Interviewer: What stands out on the surface this binder has to recognise?

Designer: A glutamate on a helix, with a second acid one turn further along and an arginine between them. The target is a dynein light chain from Protostomia, and the binder is a nanobody. Every structure here, and every gain, loss or absence of change, is a computed estimate, not a laboratory measurement.

Interviewer: What are the two starting sequences?

Designer: Both are numbered sequentially along the chain.
Target: MIRDCDMSEEMQKEAVQQAERAVELHTVEKDIAQYIKKQFDKKYSPPWHCIVGQNFGSYVTHESNHFIYFYVGNLAILLFKTG
Starting binder: QVQLVESGGGLVRTGGSLRLSCAASGSLSIHQLSKWYRQAPGLQREWIATITSRGRVFYASSVEGRFTGSRENEETVYLYLNNLEPEDTAVYYCEVLDLDTDESYWGQGTQVTVSS

Predicted structure:
């Protein structure tokens, strides 16, 4: 479920797909975040940042059109790029 | 070609319990997500649980604490429905997302009816 998005539709689909794969492959939230970040660094221009958890606050600055906040199940995922 | 069959639905009294199962036939990868949804008449389909191939389970807040998901093997997952209430009445569906092929498969659903 996407809660907040500043990102192209293609990139949104990629984010959800990579997060679903990350959750399947890893159980520790840090490893899930690392997987997603690394996939986005490979496919798009780095640097990307990813935070994964059930209960966190965030306030970040990001590049325009390079931000998404969404859920896989009840796990919150913040993914964004900086310059 | 993968086919999914849900089973275990039925009529049960308030406070009762049911076990739903989702069984796949055909070839699925070991990397998969199994998801449970429900749809009551006139409402949108609601996500309720996701079960990873390794057996980790995520729940919607609406069912957390009452429903329990589990995985038996690569082909079969369960959803245990406890302390059922009339508002849990719905058709329950499973979806399996094969993460190697990006294909999604759906079952036909199993009806759960909770009477007063």
């Amino acid at each position: 479920m996407i809660r907040d998005c500043d990102m192209s539709e293609e990139m949104q689909k990629e984010a959800v797909q990579q997060a679903e794969r990350a959750v399947e492959l890893h159980t520790v939230e840090k490893d899930i975040a690392q997987y997603i970040k690394k996939q986005f660094d490979k496919k798009y221009s780095p640097p990307w940042h990813c935070i994964v958890g059930q209960n966190f606050g965030s306030y970040v600055t990001h590049e325009s059109n390079h931000f998404i906040y969404f859920y896989v199940g009840n796990l919150a995922i913040l993914l964004f790029k900086t310059g | 070609q993968v086919q999914l069959v849900e089973s275990g639905g039925g009529l049960v009294r308030t406070g009762g319990s049911l076990r739903l199962s989702c069984a796949a036939s055909g070839s699925l990868s070991i990397h998969q997500l199994s998801k449970w949804y429900r749809q009551a008449p006139g409402l949108q389909r609601e996500w309720i649980a996701t079960i990873t191939s390794r057996g980790r389970v995520f729940y919607a807040s609406s069912v957390e604490g009452r429903f329990t998901g589990s995985r038996e093997n690569e082909e079969t997952v369960y959803l245990y429905l406890n302390n059922l209430e009339p508002e849990d009445t719905a058709v329950y569906y499973c979806e399996v997302l094969d993460l190697d092929t990006d294909e999604s498969y759906w079952g036909q659903g199993t009806q759960v009816t909770v009477s007063s």
The glutamate is target E20. In the starting model, binder K35 in CDR1 forms a salt bridge with it, and binder L33, L97 and L99 lie against it. Binder S53 in CDR2 hydrogen-bonds to the second acid, target E24, while D100 in CDR3 pairs with the arginine, target R21.

Interviewer: Take Q32S with S34I, both in CDR1. Does this variant represent an improvement in binding?

Designer: No, a predicted regression, so the starting design remains the parent sequence. Q32 only grazes target E24 and S34 has no lasting contact, so little visible is lost. The variant's own pose is unreliable, and the contacts don't explain the result.

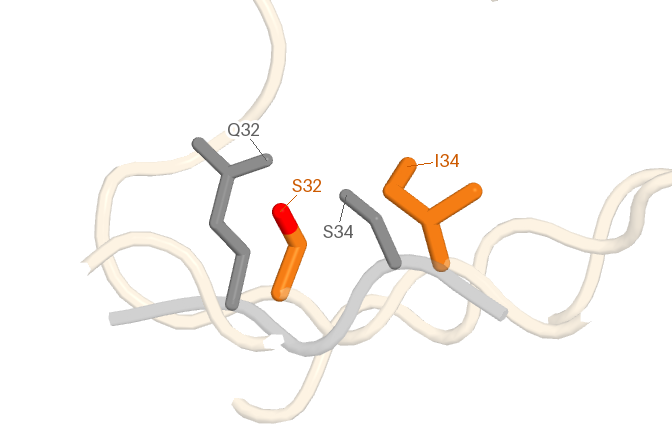
Q32S and S34I in close-up, with old side chains gray and new ones orange; no target residue, which would be blue, is close enough to be drawn. Each close-up shows one of several predicted models, with close polar atoms joined by dashes; the discussion ignores those that don't recur across predictions.

Interviewer: Next, L33S in CDR1 with S53E in CDR2. How would you characterise the binding outcome?

Designer: Impaired binding, by prediction; the parent stays. L33 rests on target E20, and S53 hydrogen-bonds to E24 through both backbone and side chain. The variant has no trustworthy pose. Probably the pair trades away a greasy contact and sets a negative charge near an acid, but the two effects can't be separated.

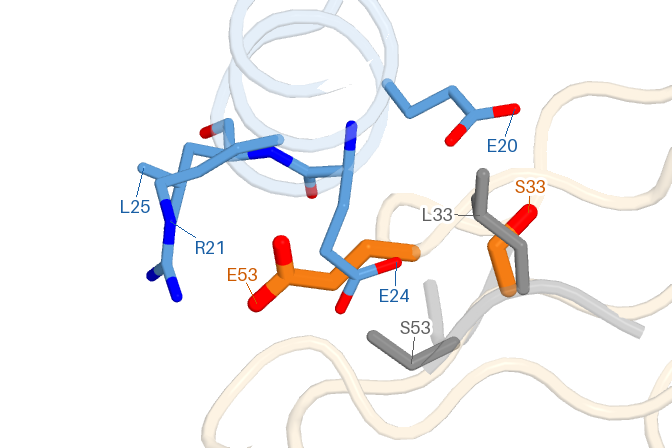
L33S and S53E laid onto the parent's pose, near target E20, R21, E24 and L25.

Interviewer: R56S, in CDR2. Is it predicted to strengthen or weaken binding?

Designer: To strengthen it, by a large margin, so S56 enters the parent sequence. R56's side chain had bonded to the backbone of target T27; S56 has no steady contact. The whole pose shifts: H31 and the backbone of Q32 now hydrogen-bond to E24, and T50 to E20, while W47 and F58 lose some contacts around G73 to L75. My inference is that losing the long arginine frees the binder to settle closer to the two acids.

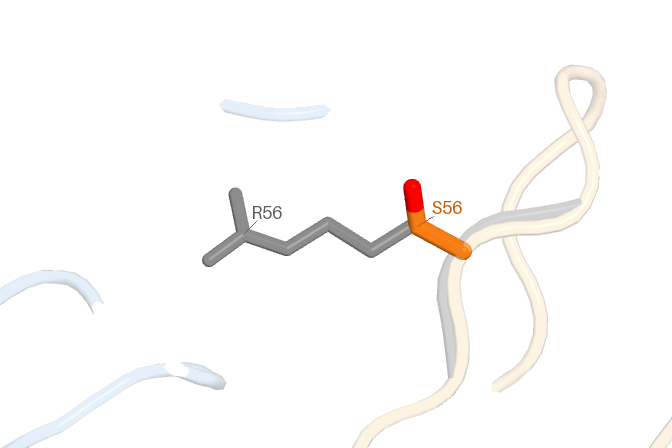
R56S, with the old binder laid onto the new pose; no target residue is close enough to be drawn.

Interviewer: True or false: L97K, in CDR3, binds less tightly than the parent?

Designer: True, and far less tightly, according to the prediction; L97 stays. In the shifted pose L97 only brushes target R21. No dependable pose exists for K97, but a positive charge near an arginine is a likely source of repulsion.

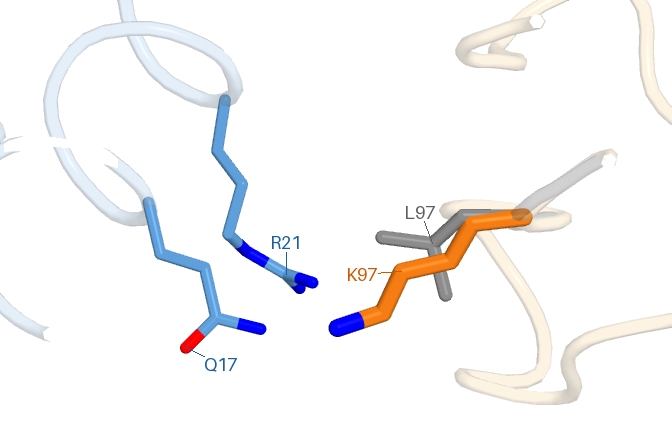
L97K laid onto the parent's pose, near target Q17 and R21.

Interviewer: L33A with L99A trims a leucine in CDR1 and another in CDR3. How is the favourability of binding affected?

Designer: It is predicted to go down sharply, and both leucines stay. L33 covers E20, R21 and E24; L99 covers R21, E24 and L25. Alanine is probably too small to fill either place, though the pair doesn't show which loss matters more, and the variant's pose is unclear.

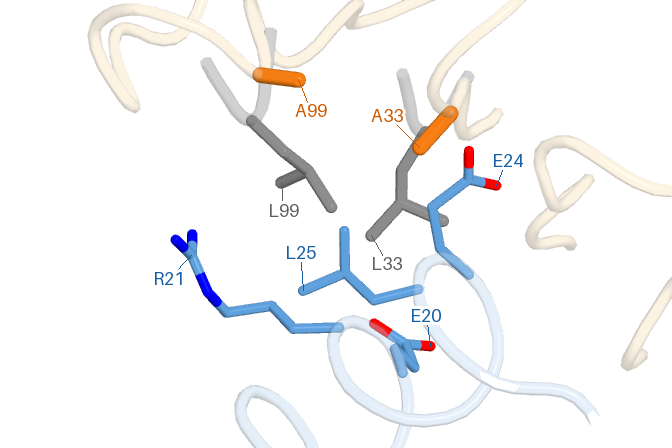
L33A and L99A laid onto the parent's pose, near target E20, R21, E24 and L25.

Interviewer: L33E with F58P, in CDR1 and CDR2. An improvement?

Designer: No, a large predicted regression; the parent is unchanged. L33 sits by both target acids, and F58 lies on V23, V72 and G73. The model can't place the variant confidently. Plausibly E33 meets like charge while P58 gives up an aromatic surface, but the blame can't be divided.

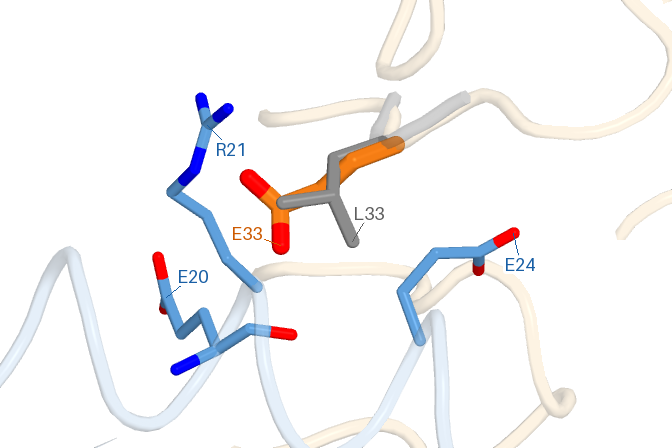
L33E laid onto the parent's pose, near target E20, R21 and E24.

Interviewer: K35V, in CDR1. What is the binding outcome?

Designer: Severely impaired binding, as modelled, so K35 stays. This substitution stands alone, which makes it informative. K35 forms the salt bridge with target E20, and valine has no charge to replace it. That loss is the likely reason, although V35 has no reliable pose of its own.

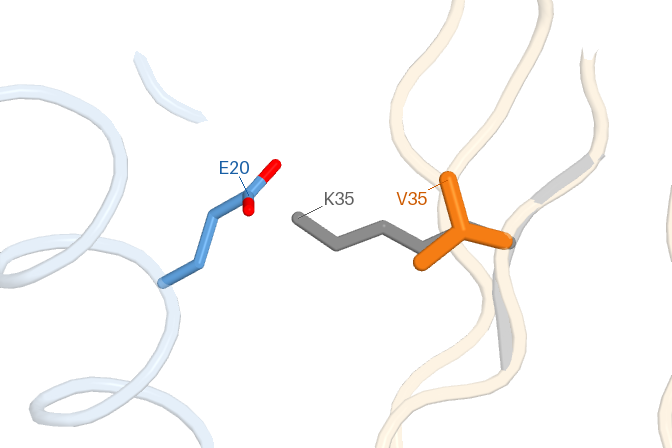
K35V laid onto the parent's pose, beside target E20.

Interviewer: L99Y with D102N, both in CDR3. Stronger or weaker?

Designer: Much weaker, by prediction, and neither is kept. D102 forms a salt bridge with target R21 in the parent, and L99 nestles against R21, E24 and L25. Asparagine is neutral, so it can't keep that salt bridge, and tyrosine is bulkier than leucine. Either could hurt; with the pose uncertain, the pair can't say which does.

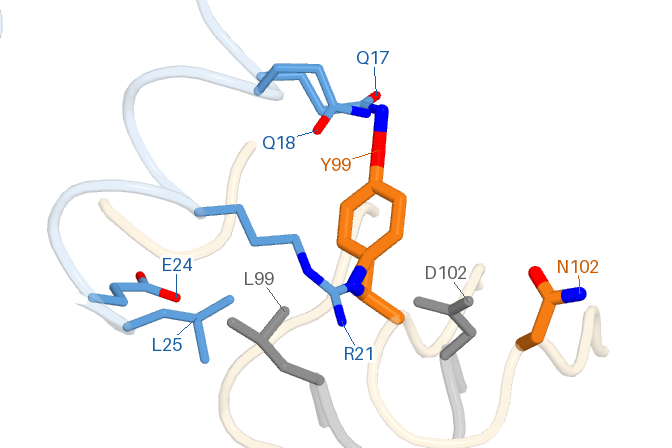
L99Y and D102N, near target Q17, Q18, R21, E24 and L25.

Interviewer: True or false: L99R alone binds less tightly than the parent?

Designer: True, and by a wide predicted margin; L99 stays. Here position 99 is tested by itself. The leucine makes apolar contact with R21, E24 and L25. Arginine brings a positive charge up to R21, and having E24 nearby evidently doesn't compensate. That is inference, since R99 can't be placed with confidence.

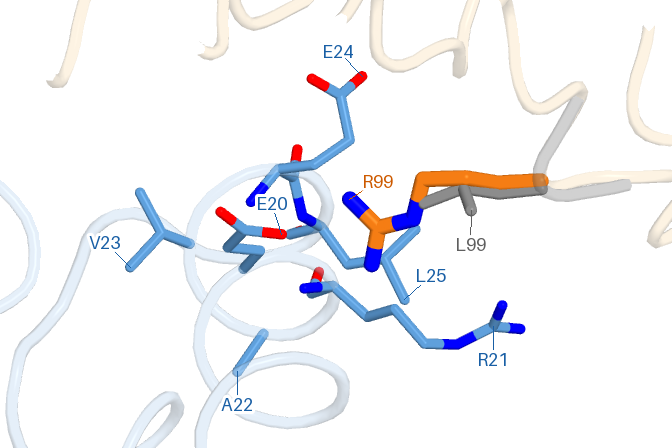
L99R laid onto the parent's pose, near target E20, R21, A22, V23, E24 and L25.

Interviewer: S56R with D102E restores the CDR2 arginine and lengthens the CDR3 acid. What happens to the favourability of binding?

Designer: It is predicted to go down, so the parent keeps S56 and D102. R56 regains its bond to the backbone of T27, and E102 still pairs with R21. But the pose shifts again: T50 loses its bond to E20 and Q32 its backbone bond to E24, while W47 and F58 regain contacts around G73 to L75. That echoes the starting arrangement, so the arginine may be what pulls the binder back.

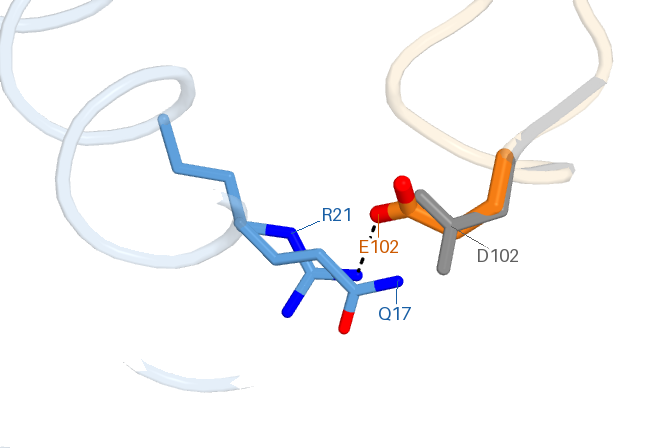
D102E, with the old binder laid onto the new pose, near target Q17 and R21.

Interviewer: D102E again, now with Q32R in CDR1. Does it improve binding?

Designer: Yes, a predicted improvement, and R32 and E102 join the parent sequence. Both positions keep their main contacts: the backbone of residue 32 to E24, and the acid to R21. R54 gains a bond to the backbone of H26, while H31 loses its bond to E24. A positive charge near E24 could help, but the contacts don't settle which substitution matters.

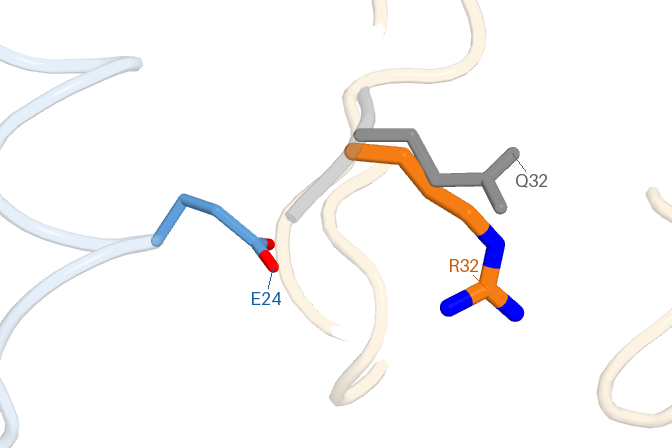
Q32R, beside target E24.

Interviewer: S53G with S56W, both in CDR2. Characterise the outcome.

Designer: Improved binding, as predicted, so G53 and W56 are carried forward. G53 loses the serine's side-chain bond to E24 but keeps the backbone one. W56 covers V23, V72 and L75, which S56 scarcely reached. A large aromatic suits that greasy patch, a likely reason for the gain, though the pair was tested only together.

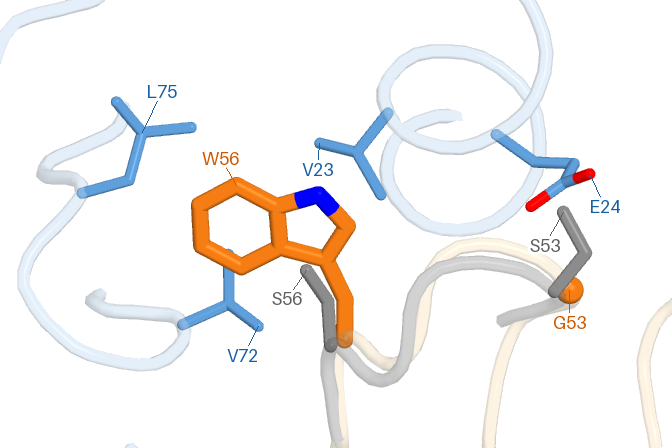
S53G and S56W, near target V23, E24, V72 and L75.

Interviewer: K35M with T52E, in CDR1 and CDR2. Stronger or weaker?

Designer: Far weaker, by prediction; the parent holds. K35 pairs with E20, and T52 touches E24. Methionine is long but uncharged, and E52 would put an acid beside an acid. Both plausibly hurt, though no solid pose shows how.

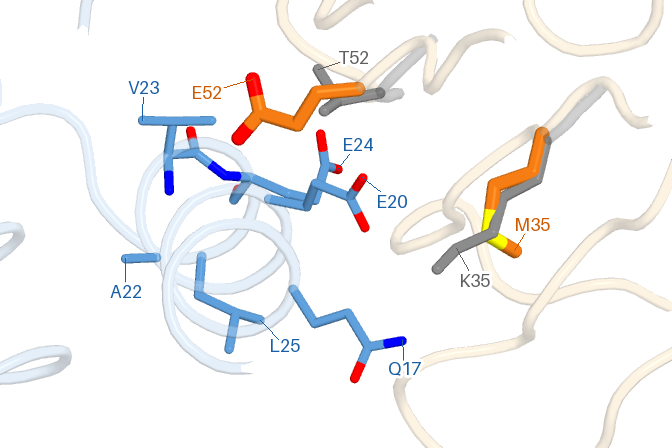
K35M and T52E laid onto the parent's pose, near target Q17, E20, A22, V23, E24 and L25.

Interviewer: I30P with T50Y, again CDR1 and CDR2. True or false: it binds less tightly?

Designer: True, much less tightly in the prediction, and neither is adopted. I30 hardly meets E24, whereas T50 hydrogen-bonds to E20 and rests against it. Tyrosine may be too bulky there, but the pose is unresolved and proline's share is unknown.

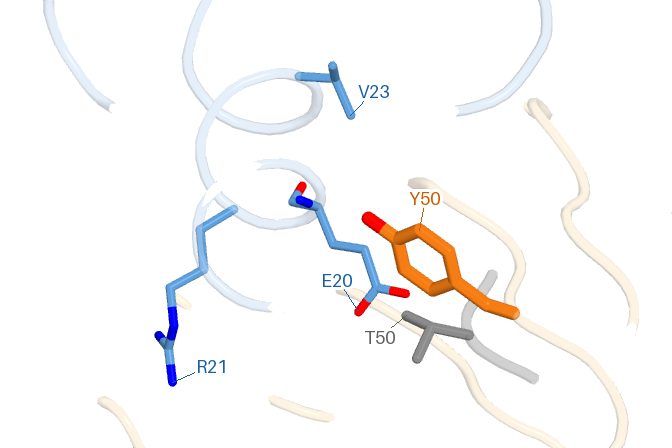
T50Y, near target E20, R21 and V23.

Interviewer: L99I with E102G, in CDR3. How does favourability change?

Designer: It is predicted to fall steeply, so L99 and E102 stay. This variant does have a readable contact pattern. I99 touches the same R21, E24 and L25 as leucine did, while G102 has no side chain to pair with R21. The lost salt bridge is the clearest difference, but isoleucine's shape can't be ruled out.

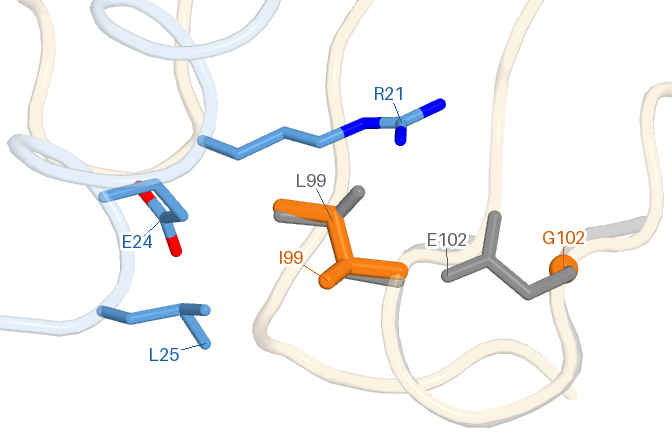
L99I and E102G, near target R21, E24 and L25.

Interviewer: R32Y with R54Y, in CDR1 and CDR2. An improvement?

Designer: No, a large predicted regression, and both arginines stay. R32 only skims E24, but R54 bonds to E24 through its backbone and its side chain, and also covers T27. Tyrosine lacks arginine's positive charge, which probably matters beside an acid. The pair leaves the shares open, and its pose is uncertain.

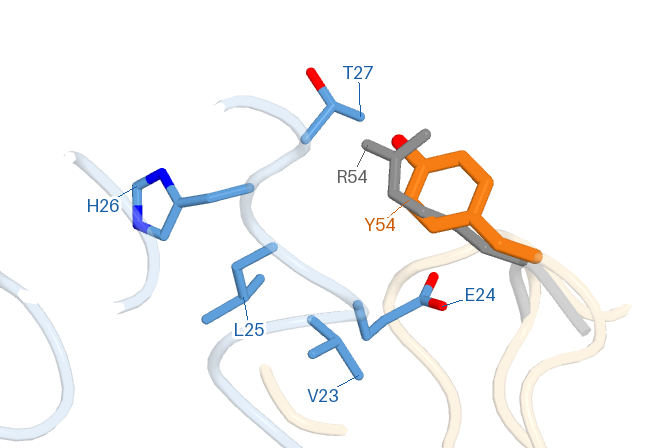
R54Y laid onto the parent's pose, near target V23, E24, L25, H26 and T27.

Interviewer: So which design ends up best?

Designer: The parent sequence carrying Q32R, S53G, R56W and D102E, predicted to bind far better than the starting design.
Final binder: QVQLVESGGGLVRTGGSLRLSCAASGSLSIHRLSKWYRQAPGLQREWIATITGRGWVFYASSVEGRFTGSRENEETVYLYLNNLEPEDTAVYYCEVLDLDTEESYWGQGTQVTVSS

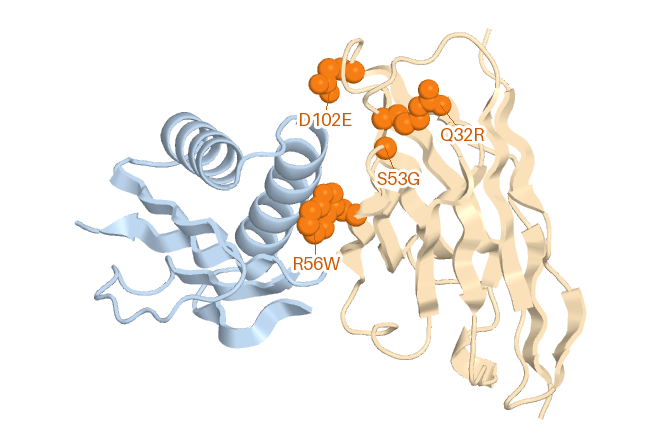
The whole final complex, target pale blue and binder pale orange, with side chains that differ from the start as orange spheres.

Interviewer: What does this target want from a binder?

Designer: The predictions favor matching its charges and covering its greasy patches. Target E20 wants a positive partner: K35 fails as valine alone, and as methionine in a pair. Target R21 wants an acid: aspartate and glutamate both keep the salt bridge, while the pairs containing asparagine or glycine do badly.

Between those charges, keep L99; arginine alone is harmful, and alanine, tyrosine and isoleucine all sit in losing pairs. L33 looks similar, though it was only ever changed alongside something else. Avoid lysine at 97.

Around E24, small CDR2 residues and backbone bonds serve well, with R54 alongside. Added acids at 33, 52 and 53 all appear in weakened variants, each with a second substitution. At 56, arginine is the one to avoid: serine alone is a large gain, and tryptophan, paired with S53G, gains more by covering V23, V72 and L75. F58 works on the same patch, and its only replacement, proline, came in a losing pair.